# Designing a minibinder against dihydrofolate reductase

The target is an arthropod dihydrofolate reductase.

Target sequence: MTKKIALVAACCRSNGIGKDGTLPWRLKSEMDFFTRITSTVLDSAPGLSGDEQIKKNAVIMGVRTYMSIPPRFRPLKHRVNVVLSRTINEAPAGVEYLFRSLDDAIKTLSDMSNIDQLYIIGGSEVYQESIAHPACDLIFLTKIDADFDCDRFFPSIDPNQYEDITDEKLLPKYQNLIDQYSIPLDVQTENGLSFRYHLYKHQHDVYEIQMDSNGS

Starting binder: MPSLAEQFAADPDDPEAIAEFRRLYEEYRERFASDDEDAGLDPEVQALQEQLDEVFELLKDESPEELEERLGFSGSAASMYRQMLEALE

Predicted complex (target, then binder):
Amino acid sequence: MTKKIALVAACCRSNGIGKDGTLPWRLKSEMDFFTRITSTVLDSAPGLSGDEQIKKNAVIMGVRTYMSIPPRFRPLKHRVNVVLSRTINEAPAGVEYLFRSLDDAIKTLSDMSNIDQLYIIGGSEVYQESIAHPACDLIFLTKIDADFDCDRFFPSIDPNQYEDITDEKLLPKYQNLIDQYSIPLDVQTENGLSFRYHLYKHQHDVYEIQMDSNGS
Amino acid sequence: MPSLAEQFAADPDDPEAIAEFRRLYEEYRERFASDDEDAGLDPEVQALQEQLDEVFELLKDESPEELEERLGFSGSAASMYRQMLEALE
């Protein structure tokens, strides 16, 4: 059974996500949000507290993204660090798994009982491949209302395939999901920047039903 | 010989330390931001990153305006400063 993947990113007004291998902004609260989303295990019921169940989320990224993390913060704590590369033969220090393709990563990690959620955390090429993947279900995208000079970008989100479930009109339908991830809905302000957290949900069931009716 | 971070710790306004920091940063930026996705695995690039990270750790509490004035960074360098402070979290 193949697990779903979720993308986690922050972008500026022009969809920029980075410059020279680093983020163009510093927002501690946004980094705290990233850490919370990627670290929080969802399949860890309180009723299992008597039988300790050790699960972690996987964070999946390209080599450039992993190596852009300062050395003292690599690997990202409390998460299984996974790197995708078609070129290297050995996992970098701190990386638990190295895969040559996104498909191989999803397939292999889906069979691991100690892995809960699969998060894609960059860079731009990995986001591009992941957003088009059939397993992609959620996109956590922080939108910073400012312009920055960037050389890496987040892919366009197809409005026919994804709904912004943080939109006021959709909140009654998706409130349980918003609550599950504790998504702040108001405008955030830090270091003179304004930003909002957005959560996009893939409309698999609508497209799958349309495809099935054509085939039935 | 003292590391660049030790030089900054001894005198944050040392003109030679500032010049060397800028030189190392430009070399790192050119090599890391190349089209080679594996550039960060080069031991020389990693050594550059480590030296720069040590200096930025010392400077993490300074305001962006003070760093721009002292290090001579432009507006895009202020954006780079913000990027590096995020990485030090």
């Amino acid at each position: 059974m193949t697990k779903k993947i979720a993308l986690v990113a922050a972008c500026c007004r022009s969809n920029g996500i980075g410059k020279d291998g680093t983020l163009p902004w510093r927002l501690k609260s946004e980094m705290d949000f990233f850490t919370r989303i990627t670290s929080t295990v969802l399949d860890s019921a309180p009723g299992l507290s008597g039988d300790e169940q050790i699960k972690k989320n996987a964070v999946i990224m390209g080599v450039r993204t992993y190596m852009s993390i300062p050395p003292r913060f690599r690997p990202l704590k409390h998460r299984v660090n996974v790197v995708l590369s078609r070129t290297i033969n050995e996992a970098p220090a701190g990386v638990e798994y190295l895969f040559r393709s996104l498909d191989d990563a999803i397939k292999t990690l889906s069979d691991m009982s100690n892995i809960d959620q699969l998060y894609i955390i960059g860079g731009s090429e990995v986001y591009q491949e992941s957003i088009a993947h059939p397993a992609c279900d959620l996109i956590f995208l922080t939108k910073i209302d400012a312009d920055f000079d960037c050389d890496r970008f987040f892919p366009s989100i197809d409005p026919n395939q994804y709904e912004d479930i943080t939109d006021e009109k959709l909140l009654p339908k998706y409130q349980n999901l918003i609550d599950q991830y504790s998504i702040p809905l108001d405008v955030q302000t830090e270091n003179g920047l304004s930003f909002r957290y957005h959560l996009y949900k893939h409309q698999h069931d609508v497209y799958e039903i349309q495809m099935d009716s054509n085939g039935s | 010989m003292p590391s660049l971070a030790e030089q900054f710790a001894a005198d944050p306004d040392d003109p030679e330390a500032i010049a060397e920091f800028r030189r190392l940063y430009e070399e790192y930026r050119e090599r890391f931001a190349s089209d080679d996705e594996d550039a960060g695995l080069d031991p020389e690039v990693q050594a550059l990153q480590e030296q720069l990270d040590e200096v930025f750790e010392l400077l993490k509490d300074e305001s962006p305006e003070e760093l721009e004035e002292r290090l001579g960074f432009s507006g895009s360098a202020a954006s780079m400063y913000r990027q590096m402070l995020e990485a030090l979290e």

All structures and outcomes here are computed predictions, untested by experiment.

## Glutamine 46 to glutamate, leucine 85 to tyrosine

In the starting binder, Gln46 (helix 3) rests on target Met67, while Leu85 (helix 5) has no steady contact. What happens to affinity with these mutations?

Prediction: Affinity falls. Glu46 still meets Met67, and Tyr85 lies against target Arg72 and Phe73, hydrogen bonding to the arginine. However, the binder shifts and loses hydrogen bonds to target Arg64 and Thr87, which may outweigh the gains.

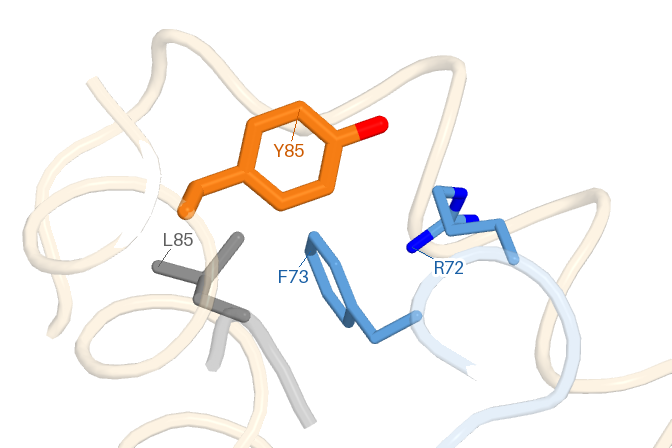
Leucine 85 to tyrosine near target Arg72 and Phe73, with the old binder laid onto the new pose (old side chain gray, new orange, target residues blue). The close-ups each come from a single predicted structure, whose polar contacts are dashed; the text follows the consensus of the predictions, so the two can differ.

## Alanine 33 to leucine, aspartate 53 to phenylalanine

Binder Ala33 (helix 2) touches target Asp20. Asp53 (helix 3) touches target Pro71 and hydrogen bonds through its backbone to Arg72. How does binding respond?

Prediction: Binding improves, and this variant becomes the running best. Leu33 stays on Asp20, while Phe53 covers target Pro70 and Pro71. Nonpolar proline rings probably suit an aromatic partner better than a charged one, though either mutation could be responsible.

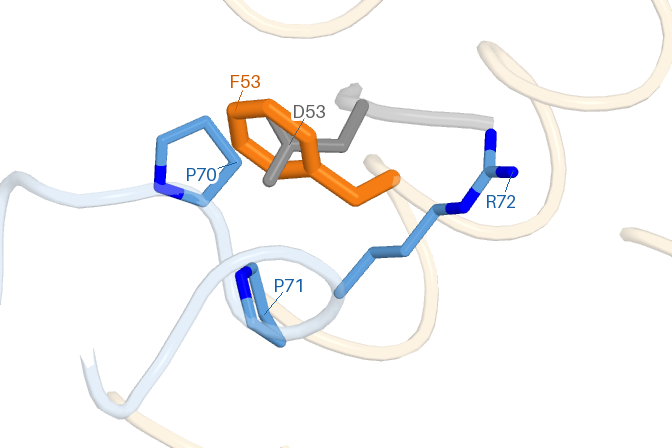
Aspartate 53 to phenylalanine near target Pro70, Pro71 and Arg72.

## Serine 79 to glycine, tyrosine 81 to phenylalanine, alanine 87 to leucine, glutamate 89 to histidine

On binder helix 5, Ser79 touches target Arg26, Tyr81 touches Pro70 and Phe73, and Ala87 touches Met31. The terminal Glu89 has no steady partner. Does this variant bind more strongly?

Prediction: No, it appears to bind more weakly. Leu87 trades Met31 for Pro70 and Phe73, Gly79 only grazes the target, and neither Phe81 nor His89 holds a contact. Glycine may also destabilise the helix.

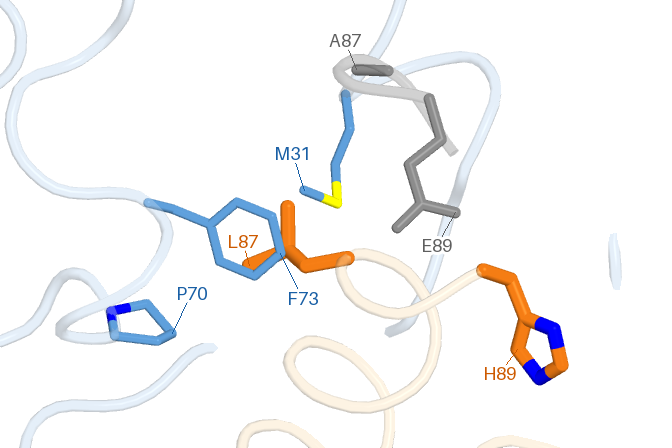
Alanine 87 to leucine and glutamate 89 to histidine, with target Met31, Pro70 and Phe73 and the old binder laid onto the new pose.

## Aspartate 36 to methionine, glutamate 37 to serine, arginine 82 to glutamine, glutamate 89 to leucine

In a binder loop, Asp36's backbone hydrogen bonds to target Arg64, and Glu37 sits near like-charged target Glu125. Arg82 (helix 5) similarly meets target Arg26; Glu89 is free. Would these mutations disrupt binding?

Prediction: Yes, severely. Gln82 hydrogen bonds to Arg26, but Met36 and Ser37 only brush the target and Leu89 stays free. Losing the Arg64 bond may cost more than relieving both repulsions gains.

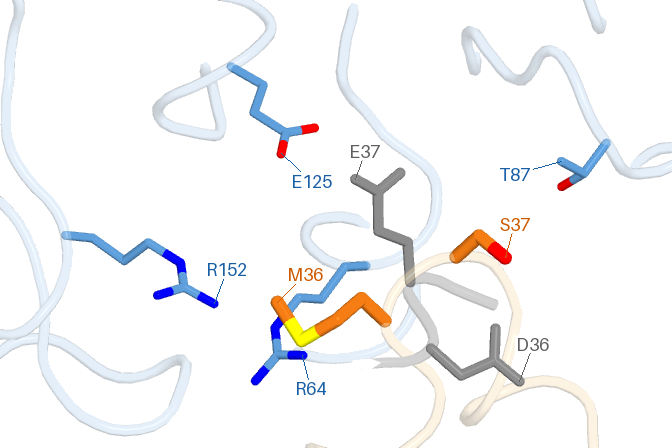
Glutamate 37 to serine and aspartate 36 to methionine, with target Arg64, Thr87, Glu125 and Arg152.

## Methionine 80 to glutamine, glutamine 83 to aspartate

On binder helix 5, Met80 touches target Thr22, Leu23 and Pro70. Gln83 touches target Arg26, Leu27 and Met31 and hydrogen bonds to Leu27's backbone. Does this variant outperform the running best?

Prediction: No, it is on par and is not kept. Gln80 hydrogen bonds to Leu23's backbone, and Asp83 lies against target Arg26 and Lys28. New polar contacts may offset the lost ones.

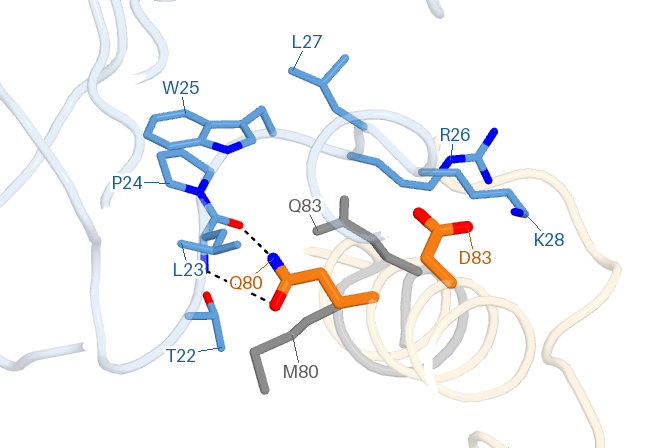
Glutamine 83 to aspartate and methionine 80 to glutamine along target Thr22 through Lys28.

## Glutamate 37 to arginine, glutamine 46 to lysine, serine 79 to glycine, leucine 85 to phenylalanine

Binder Glu37 is near target Glu125, Gln46 touches Met67, Ser79 touches Arg26, and Leu85 now touches Arg72 and Phe73. Does this variant hold on any differently?

Prediction: Yes, its hold weakens. Arg37 forms a salt bridge with Glu125, and Lys46 and Phe85 keep their partners. However, Gly79 nearly leaves Arg26, and binder Met80 and Tyr81 each lose a contact, suggesting a looser helix 5.

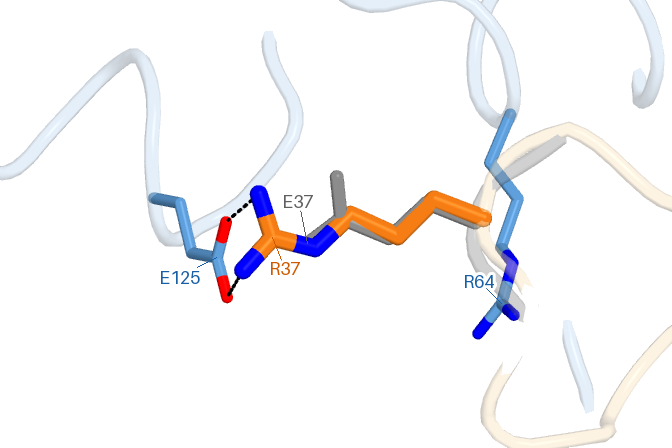
Glutamate 37 to arginine near target Arg64 and Glu125.

## Serine 34 to tryptophan, glutamate 37 to alanine, glutamate 57 to lysine, methionine 80 to lysine

The backbone of binder loop residue Ser34 hydrogen bonds to target Arg64, and Glu57 (helix 3) forms a salt bridge with target Arg72. Glu37 neighbours target Glu125; Met80 touches Thr22, Leu23 and Pro70. What happens to affinity?

Prediction: Affinity falls sharply, and no reliable pose emerges. Lys57 could repel Arg72, or tryptophan could crowd the loop, but no contacts are available to confirm either idea.

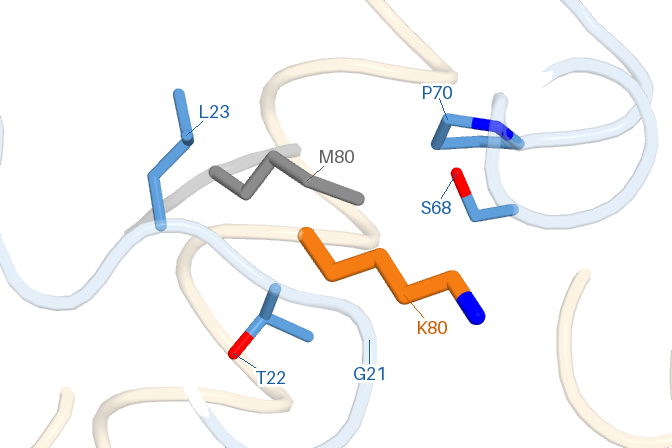
Methionine 80 to lysine, laid onto the earlier design's pose, near target Thr22, Leu23 and Pro70.

## Glutamine 49 to leucine, leucine 85 to alanine

Binder Gln49 (helix 3) touches target Pro71 and hydrogen bonds to Arg74 and Met67's backbone. Leu85 touches target Arg72 and Phe73. What is the binding outcome?

Prediction: Binding is greatly impaired. Leu49 only skims the target, and Ala85 keeps just Phe73. Leucine's side chain cannot hydrogen bond, and although binder Gln46 takes over both bonds, that apparently does not compensate.

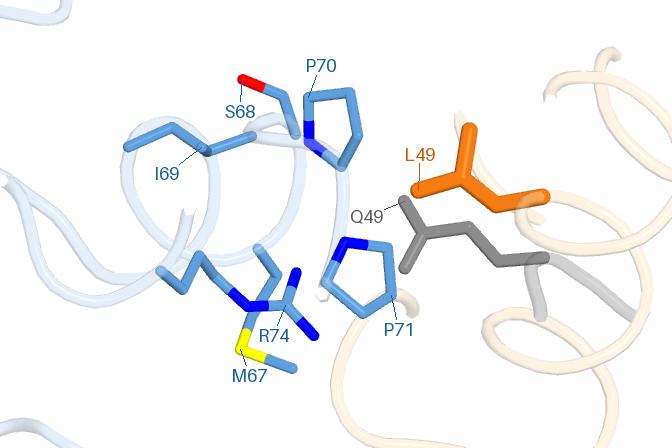
Glutamine 49 to leucine near target Met67, Pro71 and Arg74.

## Arginine 29 to tyrosine, leucine 33 to isoleucine, serine 76 to threonine, arginine 82 to histidine

On binder helix 2, Arg29 forms a salt bridge with target Asp20, which Leu33 also touches. Loop residue Ser76 grazes target Thr22 through Pro24, and Arg82 touches Arg26. Is binding stronger?

Prediction: No, it appears much weaker. Tyr29 hydrogen bonds to Asp20 without a complementary charge, Ile33 leaves Asp20, and Thr76 and His82 have no steady partners. The losses at both patches probably add up.

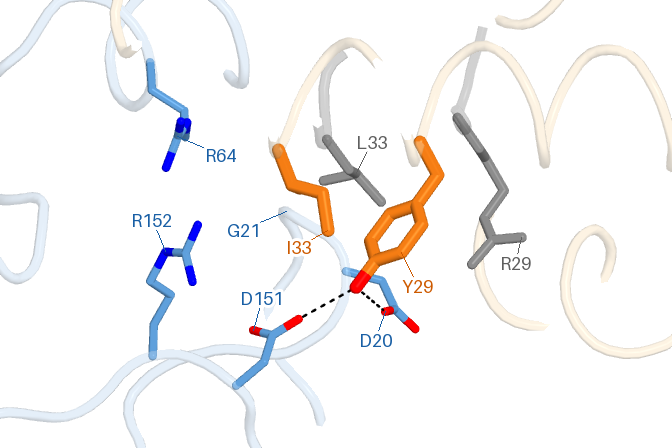
Arginine 29 to tyrosine and leucine 33 to isoleucine near target Asp20, Gly21 and Arg64.

## Aspartate 38 to asparagine, glutamine 83 to phenylalanine

Binder loop residue Asp38 hydrogen bonds to target Thr87 and touches Ile88. Gln83 contacts target Arg26, Leu27 and Met31. Would these mutations disrupt binding?

Prediction: No, binding looks undisturbed, and the running best stays. Similarly shaped Asn38 preserves both contacts, suggesting the charge is dispensable. Phe83 lies against target Arg26 and Lys28, so that position seems tolerant.

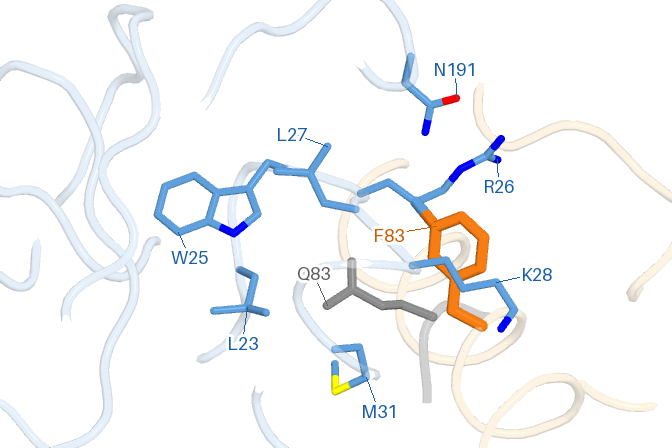
Glutamine 83 to phenylalanine near target Arg26, Leu27, Lys28 and Met31.

## Aspartate 38 to tryptophan, glutamine 46 to glutamate

Binder Asp38 contacts target Thr87 and Ile88, and Gln46 rests on target Met67. Does this variant outperform the running best?

Prediction: No, it underperforms badly and has no dependable pose. Tryptophan may be too bulky beside Thr87, but Glu46 also appeared in an earlier weaker variant and may share the blame.

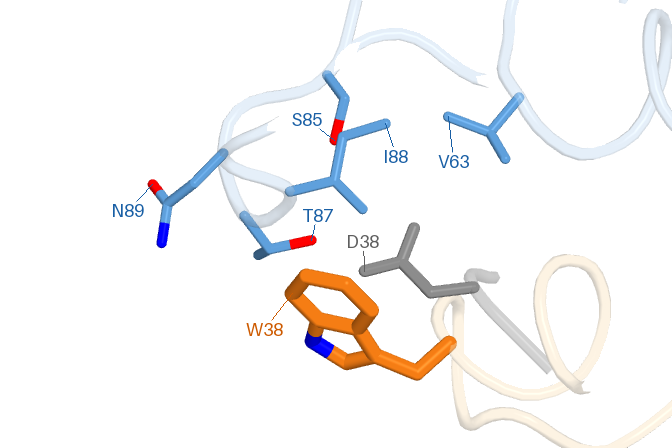
Aspartate 38 to tryptophan near target Val63, Thr87 and Ile88.

## Phenylalanine 32 to leucine, leucine 33 to phenylalanine, glutamate 37 to aspartate, glutamate 57 to phenylalanine

Binder Phe32 (helix 2) lies against target Arg64, Met67 and Ser68. Leu33 touches target Asp20, Glu37 neighbours Glu125, and Glu57 pairs with Arg72. Does the binder's hold change?

Prediction: Yes, it becomes far weaker. Phe33 broadens its contacts and Asp37 forms a salt bridge with Arg64. But the smaller Leu32 loses Met67, Phe57 has no partner, and binder Asp36 loses its Arg64 bond, together probably outweighing those gains.

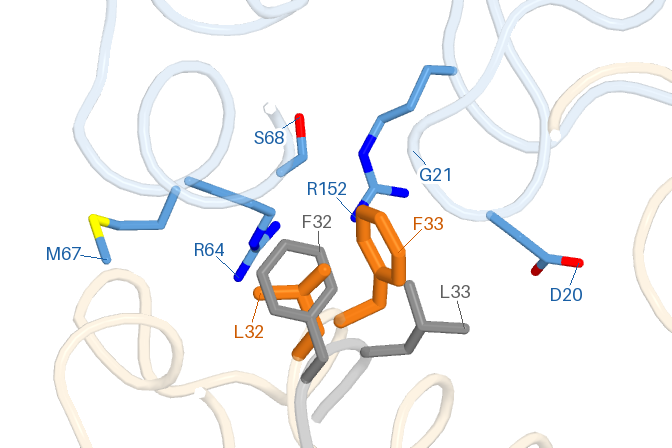
Leucine 33 to phenylalanine and phenylalanine 32 to leucine near target Asp20, Arg64, Met67 and Ser68.

## Leucine 33 to tyrosine, leucine 41 to isoleucine, glutamate 86 to glutamine, leucine 88 to alanine

Binder Leu33 touches target Asp20, and loop residue Leu41 nestles against target Val63, Met67, Ile88 and Pro92. On helix 5, Glu86 forms a salt bridge with target Arg26, and Leu88 touches Phe73. What happens to affinity?

Prediction: Affinity holds steady, so nothing carries forward. Ile41 keeps only Met67 and Ile88, Gln86 loses the salt bridge, and Ala88 still reaches Phe73. Compensation may come from Tyr33 hydrogen bonding to the backbone of target Asp20 and Gly21, and binder Glu65 pairing with Arg26.

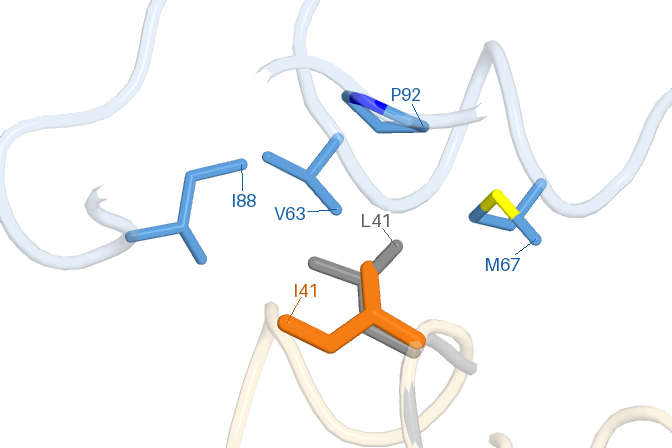
Leucine 41 to isoleucine near target Val63, Met67, Ile88 and Pro92.

## Glutamate 37 to proline, glutamate 54 to aspartate, methionine 84 to phenylalanine, alanine 87 to valine

Binder Glu37 neighbours target Glu125, and Glu54 (helix 3) has no steady contact. On helix 5, Met84 touches target Pro70 and Phe73, and Ala87 touches Met31. How does binding respond?

Prediction: Binding improves, giving a new running best. Phe84 adds target Met31 and Ile69, and Val87 adds Thr35, plausibly filling this largely nonpolar surface better. Pro37 removes a repulsion, while Asp54 stays free. No single mutation can be credited.

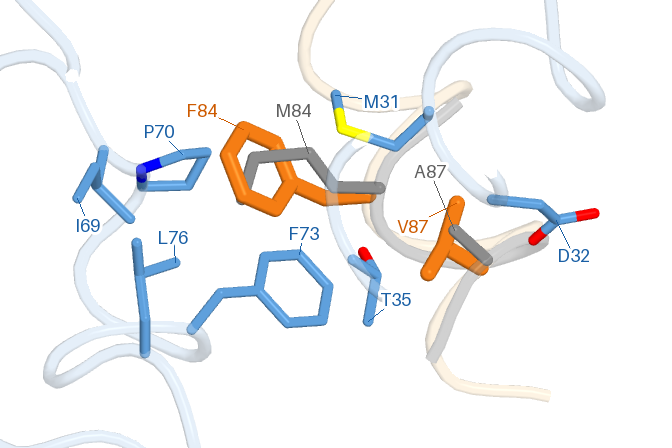
Methionine 84 to phenylalanine and alanine 87 to valine near target Met31, Thr35, Ile69, Pro70 and Phe73.

## Aspartate 38 to glutamate, glutamate 50 to glutamine, tyrosine 81 to phenylalanine, glutamate 86 to glutamine

Binder Asp38 contacts target Thr87 and Ile88, and Glu50 (helix 3) grazes Pro71. Tyr81 touches target Pro70 and Phe73; Glu86 pairs with Arg26. Does this variant bind more strongly?

Prediction: No, it appears far weaker. Glu38 keeps its contacts and Gln50 settles on Pro71, but Phe81 and Gln86 scarcely reach the target. Gln86 was tolerated earlier, whereas Phe81 has lost contact both times, hinting that tyrosine's hydroxyl matters.

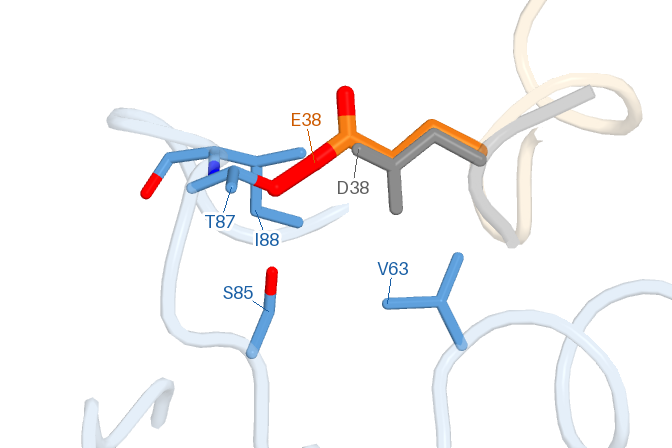
Aspartate 38 to glutamate near target Ser85, Thr87 and Ile88.

## Proline 2 to leucine, leucine 41 to alanine

Binder Pro2, near the chain's start, has no steady contact. Leu41 touches target Val63, Met67, Ile88 and Pro92. Would these mutations disrupt binding?

Prediction: Yes, binding weakens. Leu2 remains free, and Ala41 reaches only Ile88. Alanine is probably too small for a hydrophobic patch where isoleucine was tolerated.

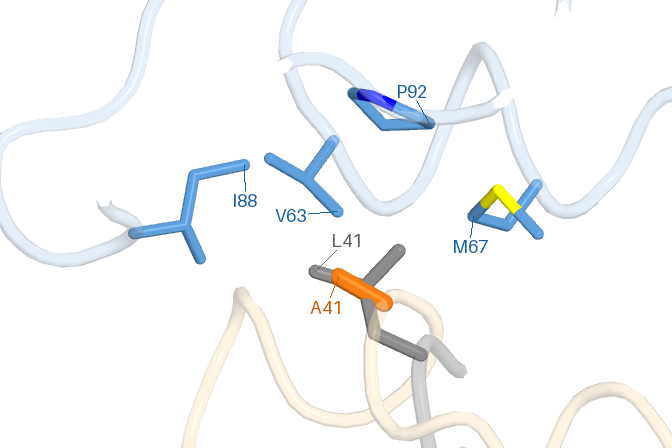
Leucine 41 to alanine near target Val63, Met67, Ile88 and Pro92.

## Serine 34 to alanine, glutamine 49 to arginine

Binder Ser34's backbone hydrogen bonds to target Arg64, and Gln49 bonds to target Arg74 and Met67's backbone. Does this variant outperform the running best?

Prediction: No, it falls far short, with no trustworthy pose. Arg49 would bring positive charge beside Arg74, and Ala34 might alter the loop's shape, but both explanations are conjecture.

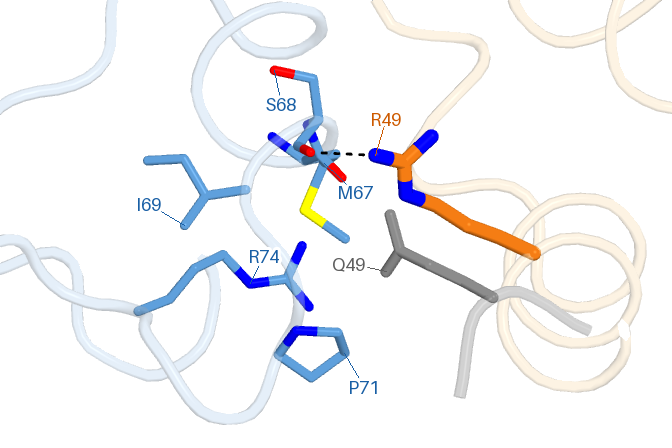
Glutamine 49 to arginine near target Met67, Pro71 and Arg74.

## What this target wants from a binder

The overall best carries Leu33, Pro37, Phe53, Asp54, Phe84 and Val87. It is predicted to bind far better than the starting design, with a confidently modelled interface.

Final binder: MPSLAEQFAADPDDPEAIAEFRRLYEEYRERFLSDDPDAGLDPEVQALQEQLFDVFELLKDESPEELEERLGFSGSAASMYRQFLEVLE

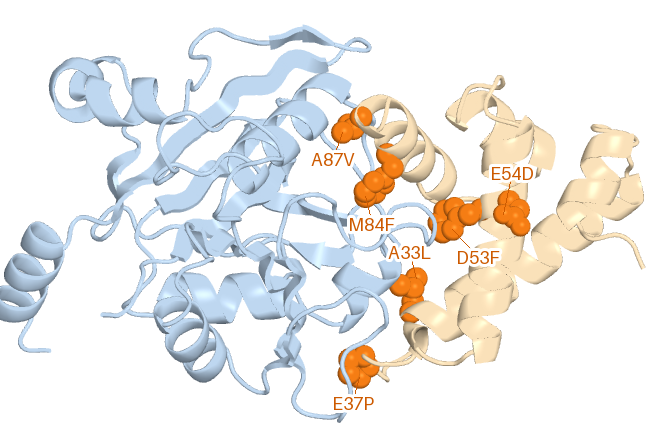
The final complex, target pale blue and binder pale orange, with side chains that differ from the start as orange spheres.

The predictions favor hydrophobic coverage. Binder Phe53, Tyr81, Phe84 and Val87 cover the target surface spanning Met31, Thr35, Ile69 through Pro71, and Phe73. Binder Phe32 and a sizeable aliphatic residue at 41 lie against target Met67.

They also favor keeping the polar anchors: binder Gln49 at target Arg74 and Met67's backbone, Glu57 at target Arg72, Arg29 near target Asp20, and a small hydrogen-bonding residue at 38 beside target Thr87. The loop holding binder Ser34 and Asp36 offers its backbone to target Arg64. Binder position 83 appears flexible in its requirements.

The predictions disfavor replacing binder Ser34 or Gln49, shrinking 41 to alanine, tryptophan at 38, glycine at 79 and phenylalanine at 81. Because these mutations always came with others, each individual warning is an inference.